Researcher: The target is a protostome 3-hydroxyacyl-CoA dehydrogenase: MIFSDTPGFIVNRLLVPYLLEAVRMIERGDATAEDIDTAMKLGAGYPMGPIELLDYVGLDTSKYIVDGWKKRYPNEPSFKTSELLNKIVSEGKLGKKTGAGFYNYKK

The starting design is an 83-residue minibinder: GLSNLSKAERRKERKKEIKFFRKFIKEAKKKIKKYRKRLASGEASGSGSEDEQDATKEAKATILLLPMAKFELKFLLAEEAAD

In silico complex, binder last:
Amino acid sequence: MIFSDTPGFIVNRLLVPYLLEAVRMIERGDATAEDIDTAMKLGAGYPMGPIELLDYVGLDTSKYIVDGWKKRYPNEPSFKTSELLNKIVSEGKLGKKTGAGFYNYKK
Amino acid sequence: GLSNLSKAERRKERKKEIKFFRKFIKEAKKKIKKYRKRLASGEASGSGSEDEQDATKEAKATILLLPMAKFELKFLLAEEAAD
């Protein structure tokens, strides 16, 4: 079922695959979190890079959202989950609010 | 890892997800309201302290993800009603 009428659905449908691919790039060793965020901000004009965005919103929230999309579209490669994200969350590193996520922050 | 949860386990987990998203949305609205108040007063000029810059980044991230969280809650409530 497609919820094409809501701006929230449209944004999520595009943004979730984007965020997951950024995480998968780190997982594969394609680039660092810093390089990805810098490239998107400077190269594509994003106000905030994807990894910084995940850390500031909270990785527990992010994981619930991406897992929900994977459940609804289990055979869609763009929603493939990331073991790196799962691992960071299981370690209690939930982002800025906990002092660590993909990045390390001051107390 | 994805595992096959029993029907009872899925219902219990869904209730936790609903509670989580309700709390997230309530807190997000407060953060966004605080940020908008700072903008209206002229205090969020973008050259503030490190703490103010962090709060601005958090608000912007929250504004982007609030529709995502609302969509998830809507879907979870529909699943609960159908169950």
């Amino acid at each position: 079922m497609i919820f094409s009428d809501t701006p929230g659905f449209i944004v999520n449908r595009l943004l979730v695959p984007y965020l997951l691919e950024a995480v998968r790039m780190i997982e594969r060793g394609d680039a660092t979190a810093e390089d990805i965020d810098t490239a998107m901000k400077l190269g594509a004009g994003y106000p905030m890079g994807p990894i910084e965005l995940l850390d500031y919103v909270g990785l527990d929230t992010s994981k619930y959202i991406v897992d929900g999309w994977k459940k609804r579209y289990p055979n869609e490669p763009s929603f493939k989950t990331s073991e790196l994200l799962n691992k960071i969350v299981s370690e209690g590193k939930l982002g800025k609010k906990t002092g660590a996520g993909f990045y390390n922050y001051k107390k | 890892g994805l595992s096959n949860l029993s029907k009872a386990e899925r219902r219990k987990e869904r209730k936790k997800e609903i509670k989580f998203f309700r709390k997230f949305i309530k807190e997000a609205k407060k953060k966004i309201k605080k940020y908008r108040k700072r903008l209206a007063s002229g205090e969020a000029s973008g050259s503030g302290s490190e703490d103010e810059q962090d709060a601005t980044k958090e608000a912007k991230a929250t504004i982007l993800l609030l529709p995502m969280a609302k969509f998830e809650l809507k879907f979870l409530l529909a699943e609960e009603a159908a169950d």

Where do they meet?

Modeller: All structures and binding effects here are computed, not measured. The site is largely helical. Binder helix 1 lies against target D60, T61, Y64 and I65. Helix 2 runs from target K96 and Y56, across the hydrophobic L15, L53 and V57, to F3, F9 and R72. Each variant is compared with the parent sequence, the best design so far.

Researcher: Does the binder variant F20->L with E79->D show enhanced affinity?

Modeller: No, predicted affinity is greatly diminished, and no reliable pose emerges. Binder F20 lies on target D60, T61 and Y64, while E79 pairs with target K71. Losing the flat ring or shortening the acid could each be responsible.

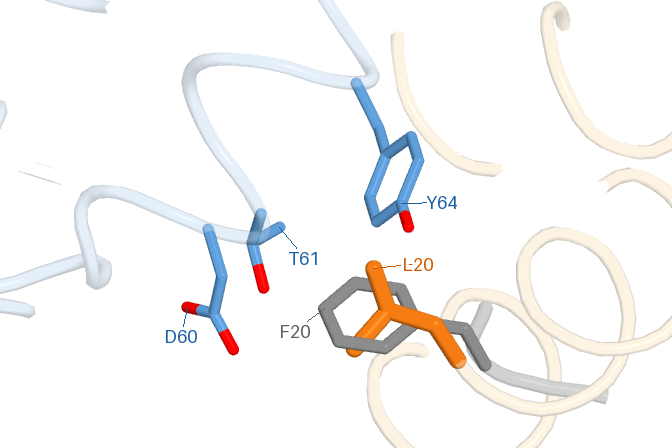
F20->L beside target D60, T61 and Y64, with the old side chain gray, the new one orange and target residues blue. In every panel, a dashed line is a polar contact in that particular model; some don't hold up in repeat predictions, and the text doesn't count them.

Researcher: Could E13->Q with A61->D weaken the interaction?

Modeller: Yes, it likely weakens it severely, leaving the pose uncertain. Binder E13 only grazes target Y64, and A61 sits close to target M48, L53, Y56 and V57. Burying a charge in that hydrophobic patch is a plausible cost, though neither replacement is isolated.

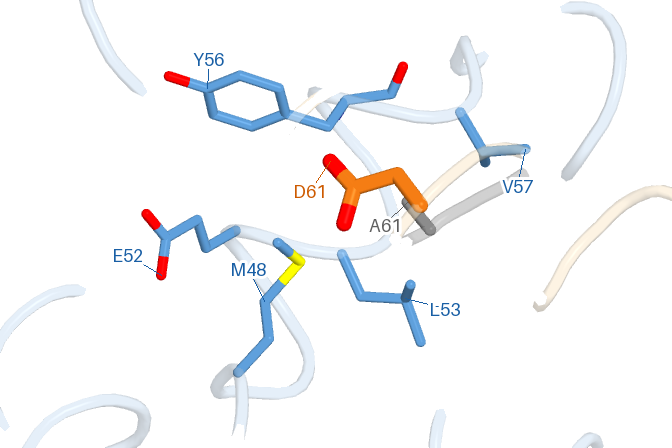
A61->D laid onto the earlier pose, near target M48, L53, Y56 and V57.

Researcher: Should F75->H be considered a gain-of-binding variant?

Modeller: No, it is predicted to be neutral. Histidine keeps phenylalanine's contact with target R72 and gives up target F3, which suggests that the latter contact adds little.

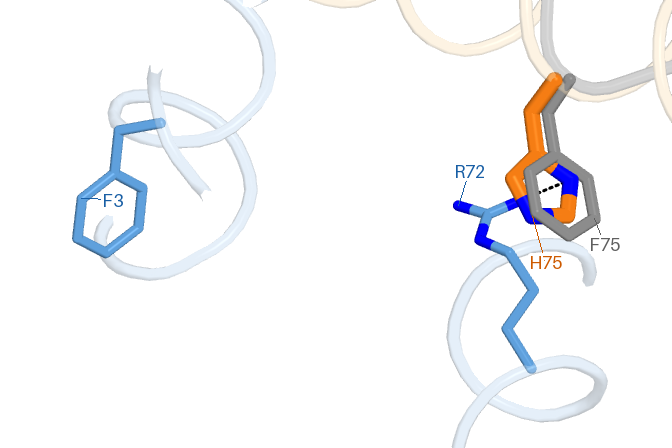
F75->H with target F3 and R72.

Researcher: Does L64->T with A69->E enhance affinity?

Modeller: No, computed affinity falls sharply, with no dependable pose. Binder L64 rests on target L15 and L53, and A69 is just within reach of target I65. Both replacements bring polar groups to hydrophobic surface, so either may be at fault.

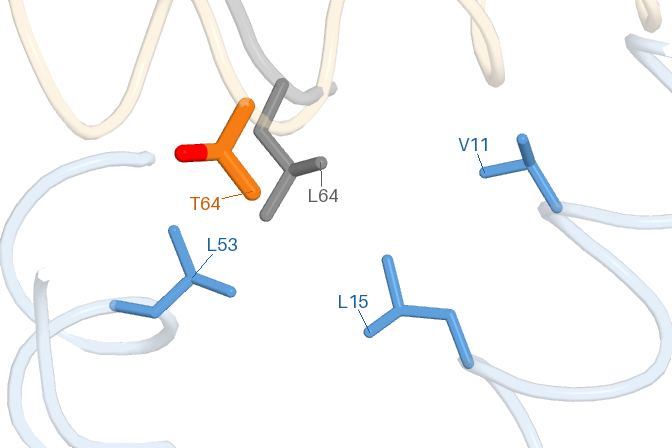
L64->T near target V11, L15 and L53.

Researcher: Could R10->H with K57->Y weaken the interaction?

Modeller: Yes, it likely does. Binder Y57 still lies against target M48 and Y56, but cannot make lysine's salt bridge to target E52. That may explain the loss, although position 10 also gives up a faint contact with target K71.

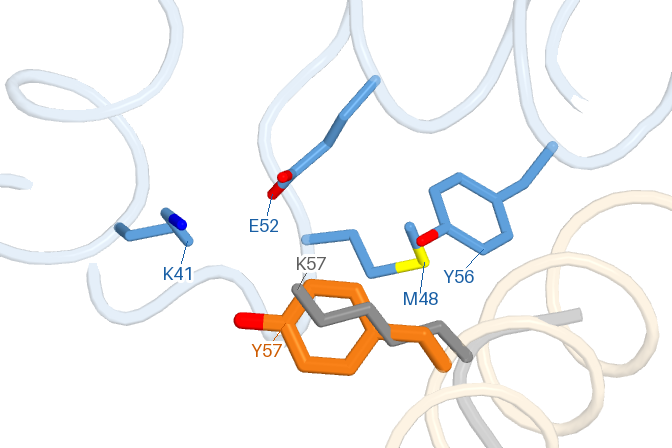
K57->Y with target M48, E52 and Y56.

Researcher: Is F71->D with F75->D a gain-of-binding variant?

Modeller: No, modelled binding is neutral. Binder position 71 trades packing on target F3, F9 and W69 for a hydrogen bond to N12, and D75 forms a salt bridge with target R72. Either the polar contacts compensate or the rings contribute little.

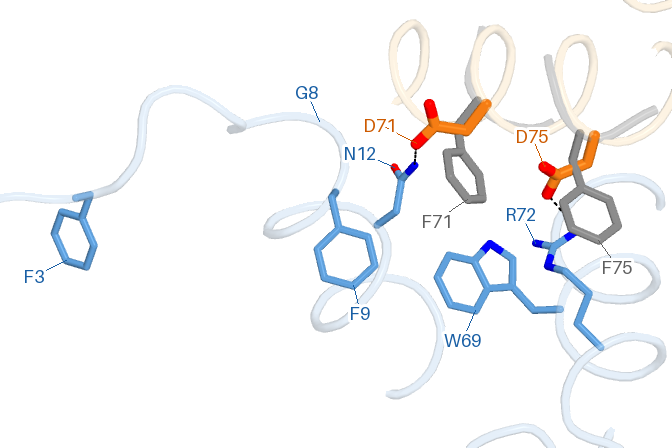
F71->D and F75->D among target F3, F9, N12, W69 and R72.

Researcher: Does L65->M show enhanced affinity?

Modeller: Yes, predicted affinity is enhanced, and this becomes the parent sequence. Binder L65 touches target L53 and V57, whereas methionine keeps only V57, and binder E79 loses its salt bridge. The contacts don't explain the gain; perhaps a flexible, unbranched chain fits more easily.

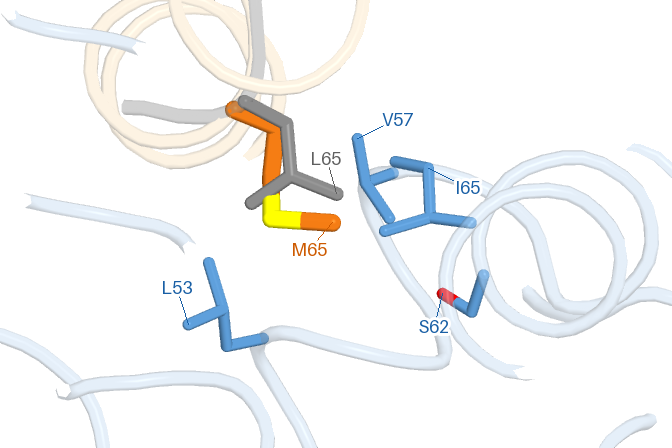
L65->M near target L53, V57 and I65.

Researcher: Could E17->L with A69->L weaken the interaction?

Modeller: Yes, a large loss is expected. Binder L17 lies on target Y64 as glutamate does, and L69 only brushes target T61 and I65. No lost contact accounts for it, though position 69 may have little room for a larger residue.

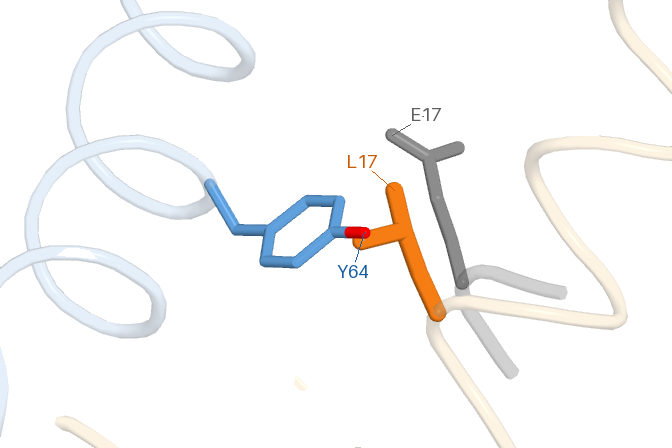
E17->L beside target Y64.

Researcher: Should E17->T with A61->M count as a gain of binding?

Modeller: No, it loses heavily in the prediction. Binder T17 adds target T61 to its Y64 contact, and position 61 goes from target M48 and Y56 to P47, M48 and L53. The pose shifts, taking binder F20 and F21 off target Y64. The bulkier methionine may push the binder aside, but it is not tested alone.

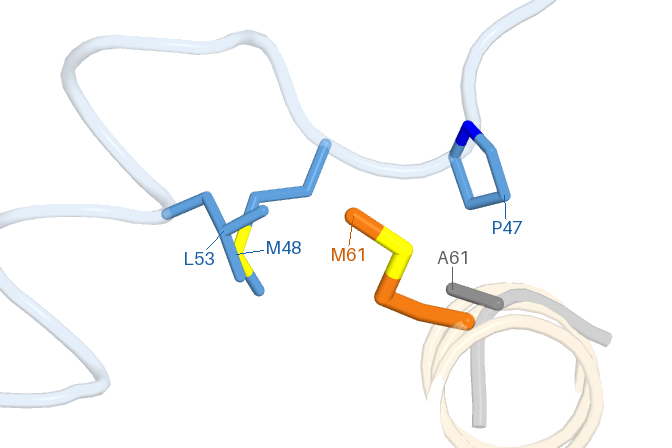
A61->M with target P47, M48 and L53, the old binder laid onto the new pose.

Researcher: Does M68->A with F75->H enhance affinity?

Modeller: Yes, computed affinity is enhanced, and both replacements enter the parent sequence. Binder position 68 gives up target V11 and L15 but keeps N12 and I65, and the backbones of binder A68 and L64 now hydrogen-bond to target N12. H75 stays on target R72. Since F75->H alone is neutral in an earlier parent, alanine is the likelier cause, perhaps letting the helix settle closer.

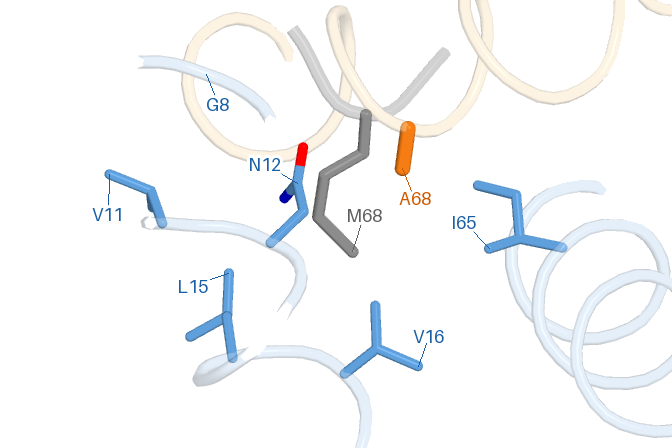
M68->A near target V11, N12, L15 and I65.

Researcher: Could H75->K weaken the interaction?

Modeller: Unlikely; it should stay similar. Lysine lies along target R72 as histidine does, with no apparent penalty for the like charge.

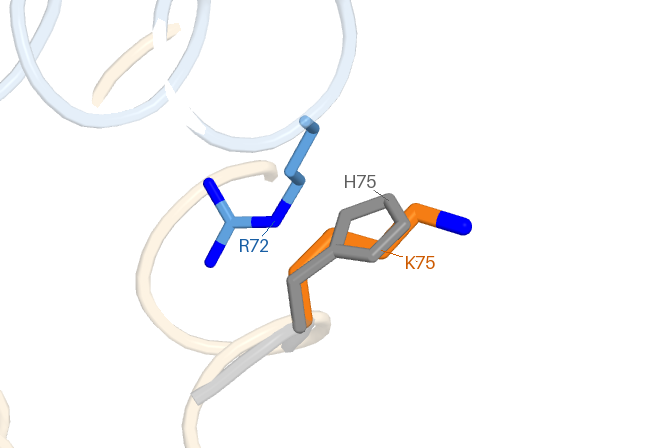
H75->K beside target R72.

Researcher: Should E17->R with F20->H be considered a gain-of-binding variant?

Modeller: Yes, it is predicted to gain binding, and both are carried forward. Binder R17 stays on target Y64 and adds a salt bridge to D67, despite the nearby positive K63. Binder H20 keeps the ring contacts with target D60, T61 and Y64 and adds a hydrogen bond to T61. Either addition could drive the gain.

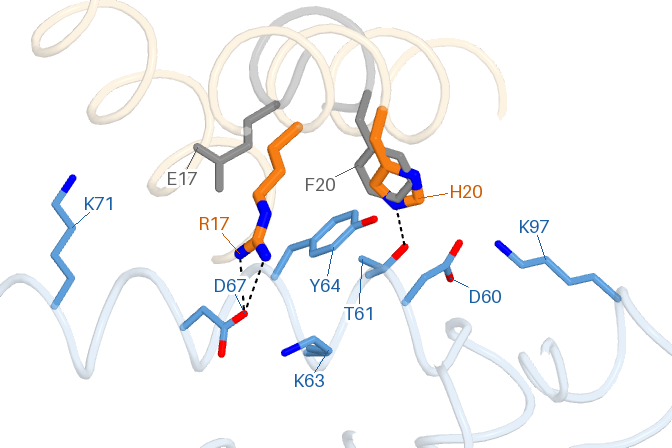
E17->R and F20->H with target D60, T61, K63, Y64 and D67.

Researcher: Does R17->E with E72->M show enhanced affinity?

Modeller: No, modelled affinity is diminished. Binder position 17 loses its salt bridge to target D67, and position 72 exchanges its bridge to target R72 for packing on I65 and G68. The charge pairs seem to matter, though their shares cannot be separated.

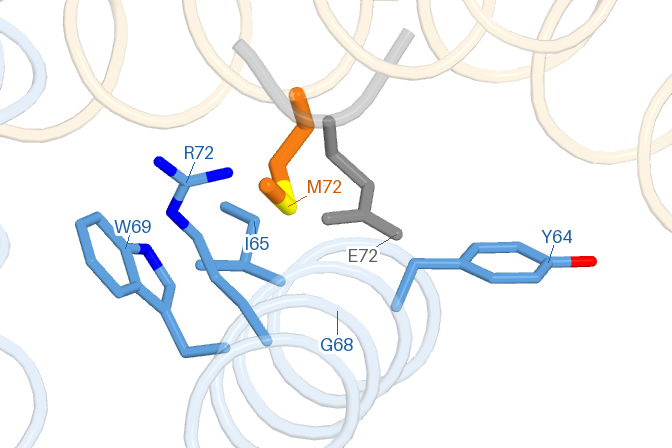
E72->M near target I65, G68 and R72.

Researcher: Could F71->V with H75->W weaken the interaction?

Modeller: Unlikely; predicted binding stays similar. Binder V71 leaves target F3 and F9 and only skims N12, while W75 spreads from target R72 onto G68, W69 and Y73. The broader contact brings no net benefit.

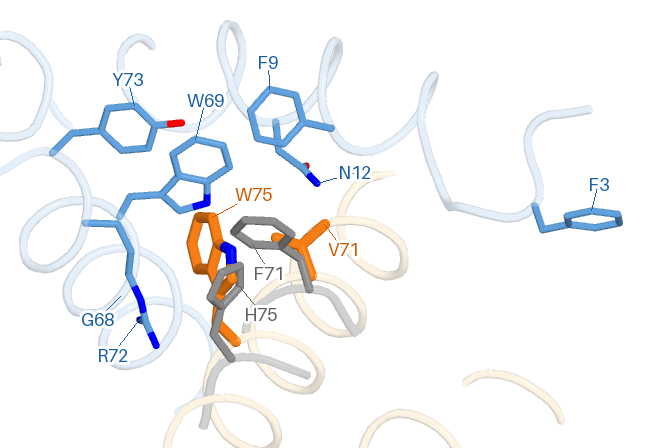
F71->V and H75->W among target F3, F9, N12, W69, R72 and Y73.

Researcher: Is E58->D with F71->L a gain-of-binding variant?

Modeller: No, computed binding is neutral. Binder D58 sits more firmly against target Y56 than glutamate does, and L71 keeps target F9 but loses F3. Both look like minor adjustments.

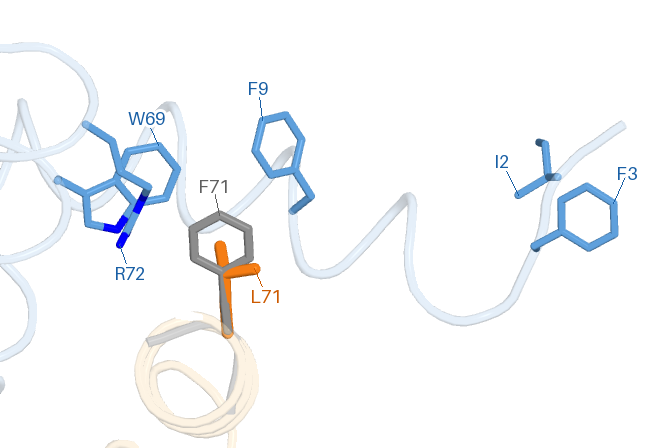
F71->L near target F3 and F9.

Researcher: Does F21->Y with D54->E enhance affinity?

Modeller: No, predicted affinity is diminished. Binder Y21 stays on target Y64 and I65 and adds hydrogen bonds to their backbone. Binder E54 keeps the hydrogen bond to target Y56 and the salt bridge to K96, but no longer packs against K96. The contacts give no clear explanation; burying the hydroxyl or lengthening the acid might carry a cost.

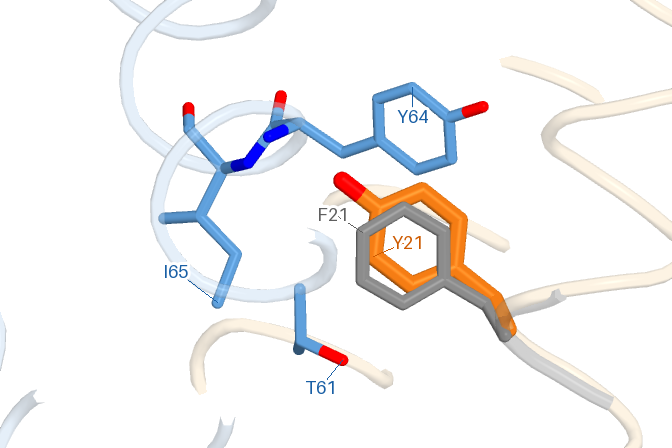
F21->Y with target T61, Y64 and I65.

Researcher: Could F24->Y with E58->A weaken the interaction?

Modeller: Unlikely; it should stay similar. Binder Y24 keeps target T61 but loses V57, which binder A61 picks up, and A58 rests on target Y56. The acid at position 58 appears dispensable.

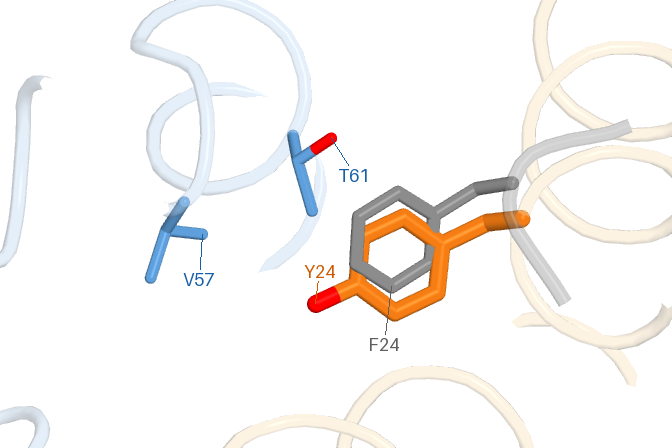
F24->Y beside target V57 and T61.

Researcher: Should F71->E with H75->F count as a gain of binding?

Modeller: No, the prediction is neutral. Binder E71 leaves target F3 and F9 for a light touch on G8 and N12, while F75 takes histidine's place on target R72. Again, these positions appear tolerant.

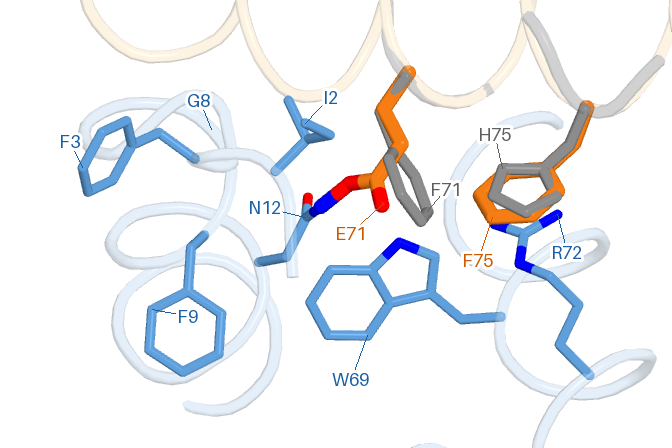
F71->E and H75->F among target F3, G8, F9, N12 and R72.

Researcher: Which design is best overall?

Modeller: The one carrying E17->R, F20->H, L65->M, M68->A and F75->H: GLSNLSKAERRKERKKRIKHFRKFIKEAKKKIKKYRKRLASGEASGSGSEDEQDATKEAKATILMLPAAKFELKHLLAEEAAD

It is predicted to bind far better than the starting design, with a confidently modelled interface.

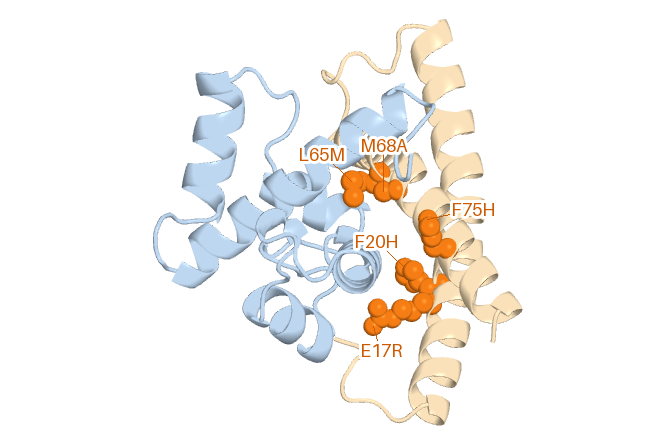
The final complex, with the target pale blue, the binder pale orange and side chains that differ from the start as orange spheres.

Researcher: What does this target want from a binder?

Modeller: On binder helix 1, the predictions favor rings at 20, 21 and 24 over target V57, T61, Y64 and I65. Histidine at 20, bonding to target T61, is favored together with arginine at 17, reaching target D67.

On helix 2, they favor hydrophobic residues at 64 and 65, particularly methionine at 65, with alanines at 61, 68 and 69. A small residue at 68 seems to let the binder backbone reach target N12. Around this core, the best design pairs binder D54 with target K96, K57 with target E52, and E72 with target R72. Binder positions 58, 71 and 75 accept varied side chains with little predicted effect.

The predictions argue against bulk or charge at binder 61 and 69, a polar residue at 64, leucine at 20, tyrosine at 21 with glutamate at 54, and removing the salt bridges at 17, 57 or 72. These warnings all come from paired replacements, so the blame on any single position remains an inference.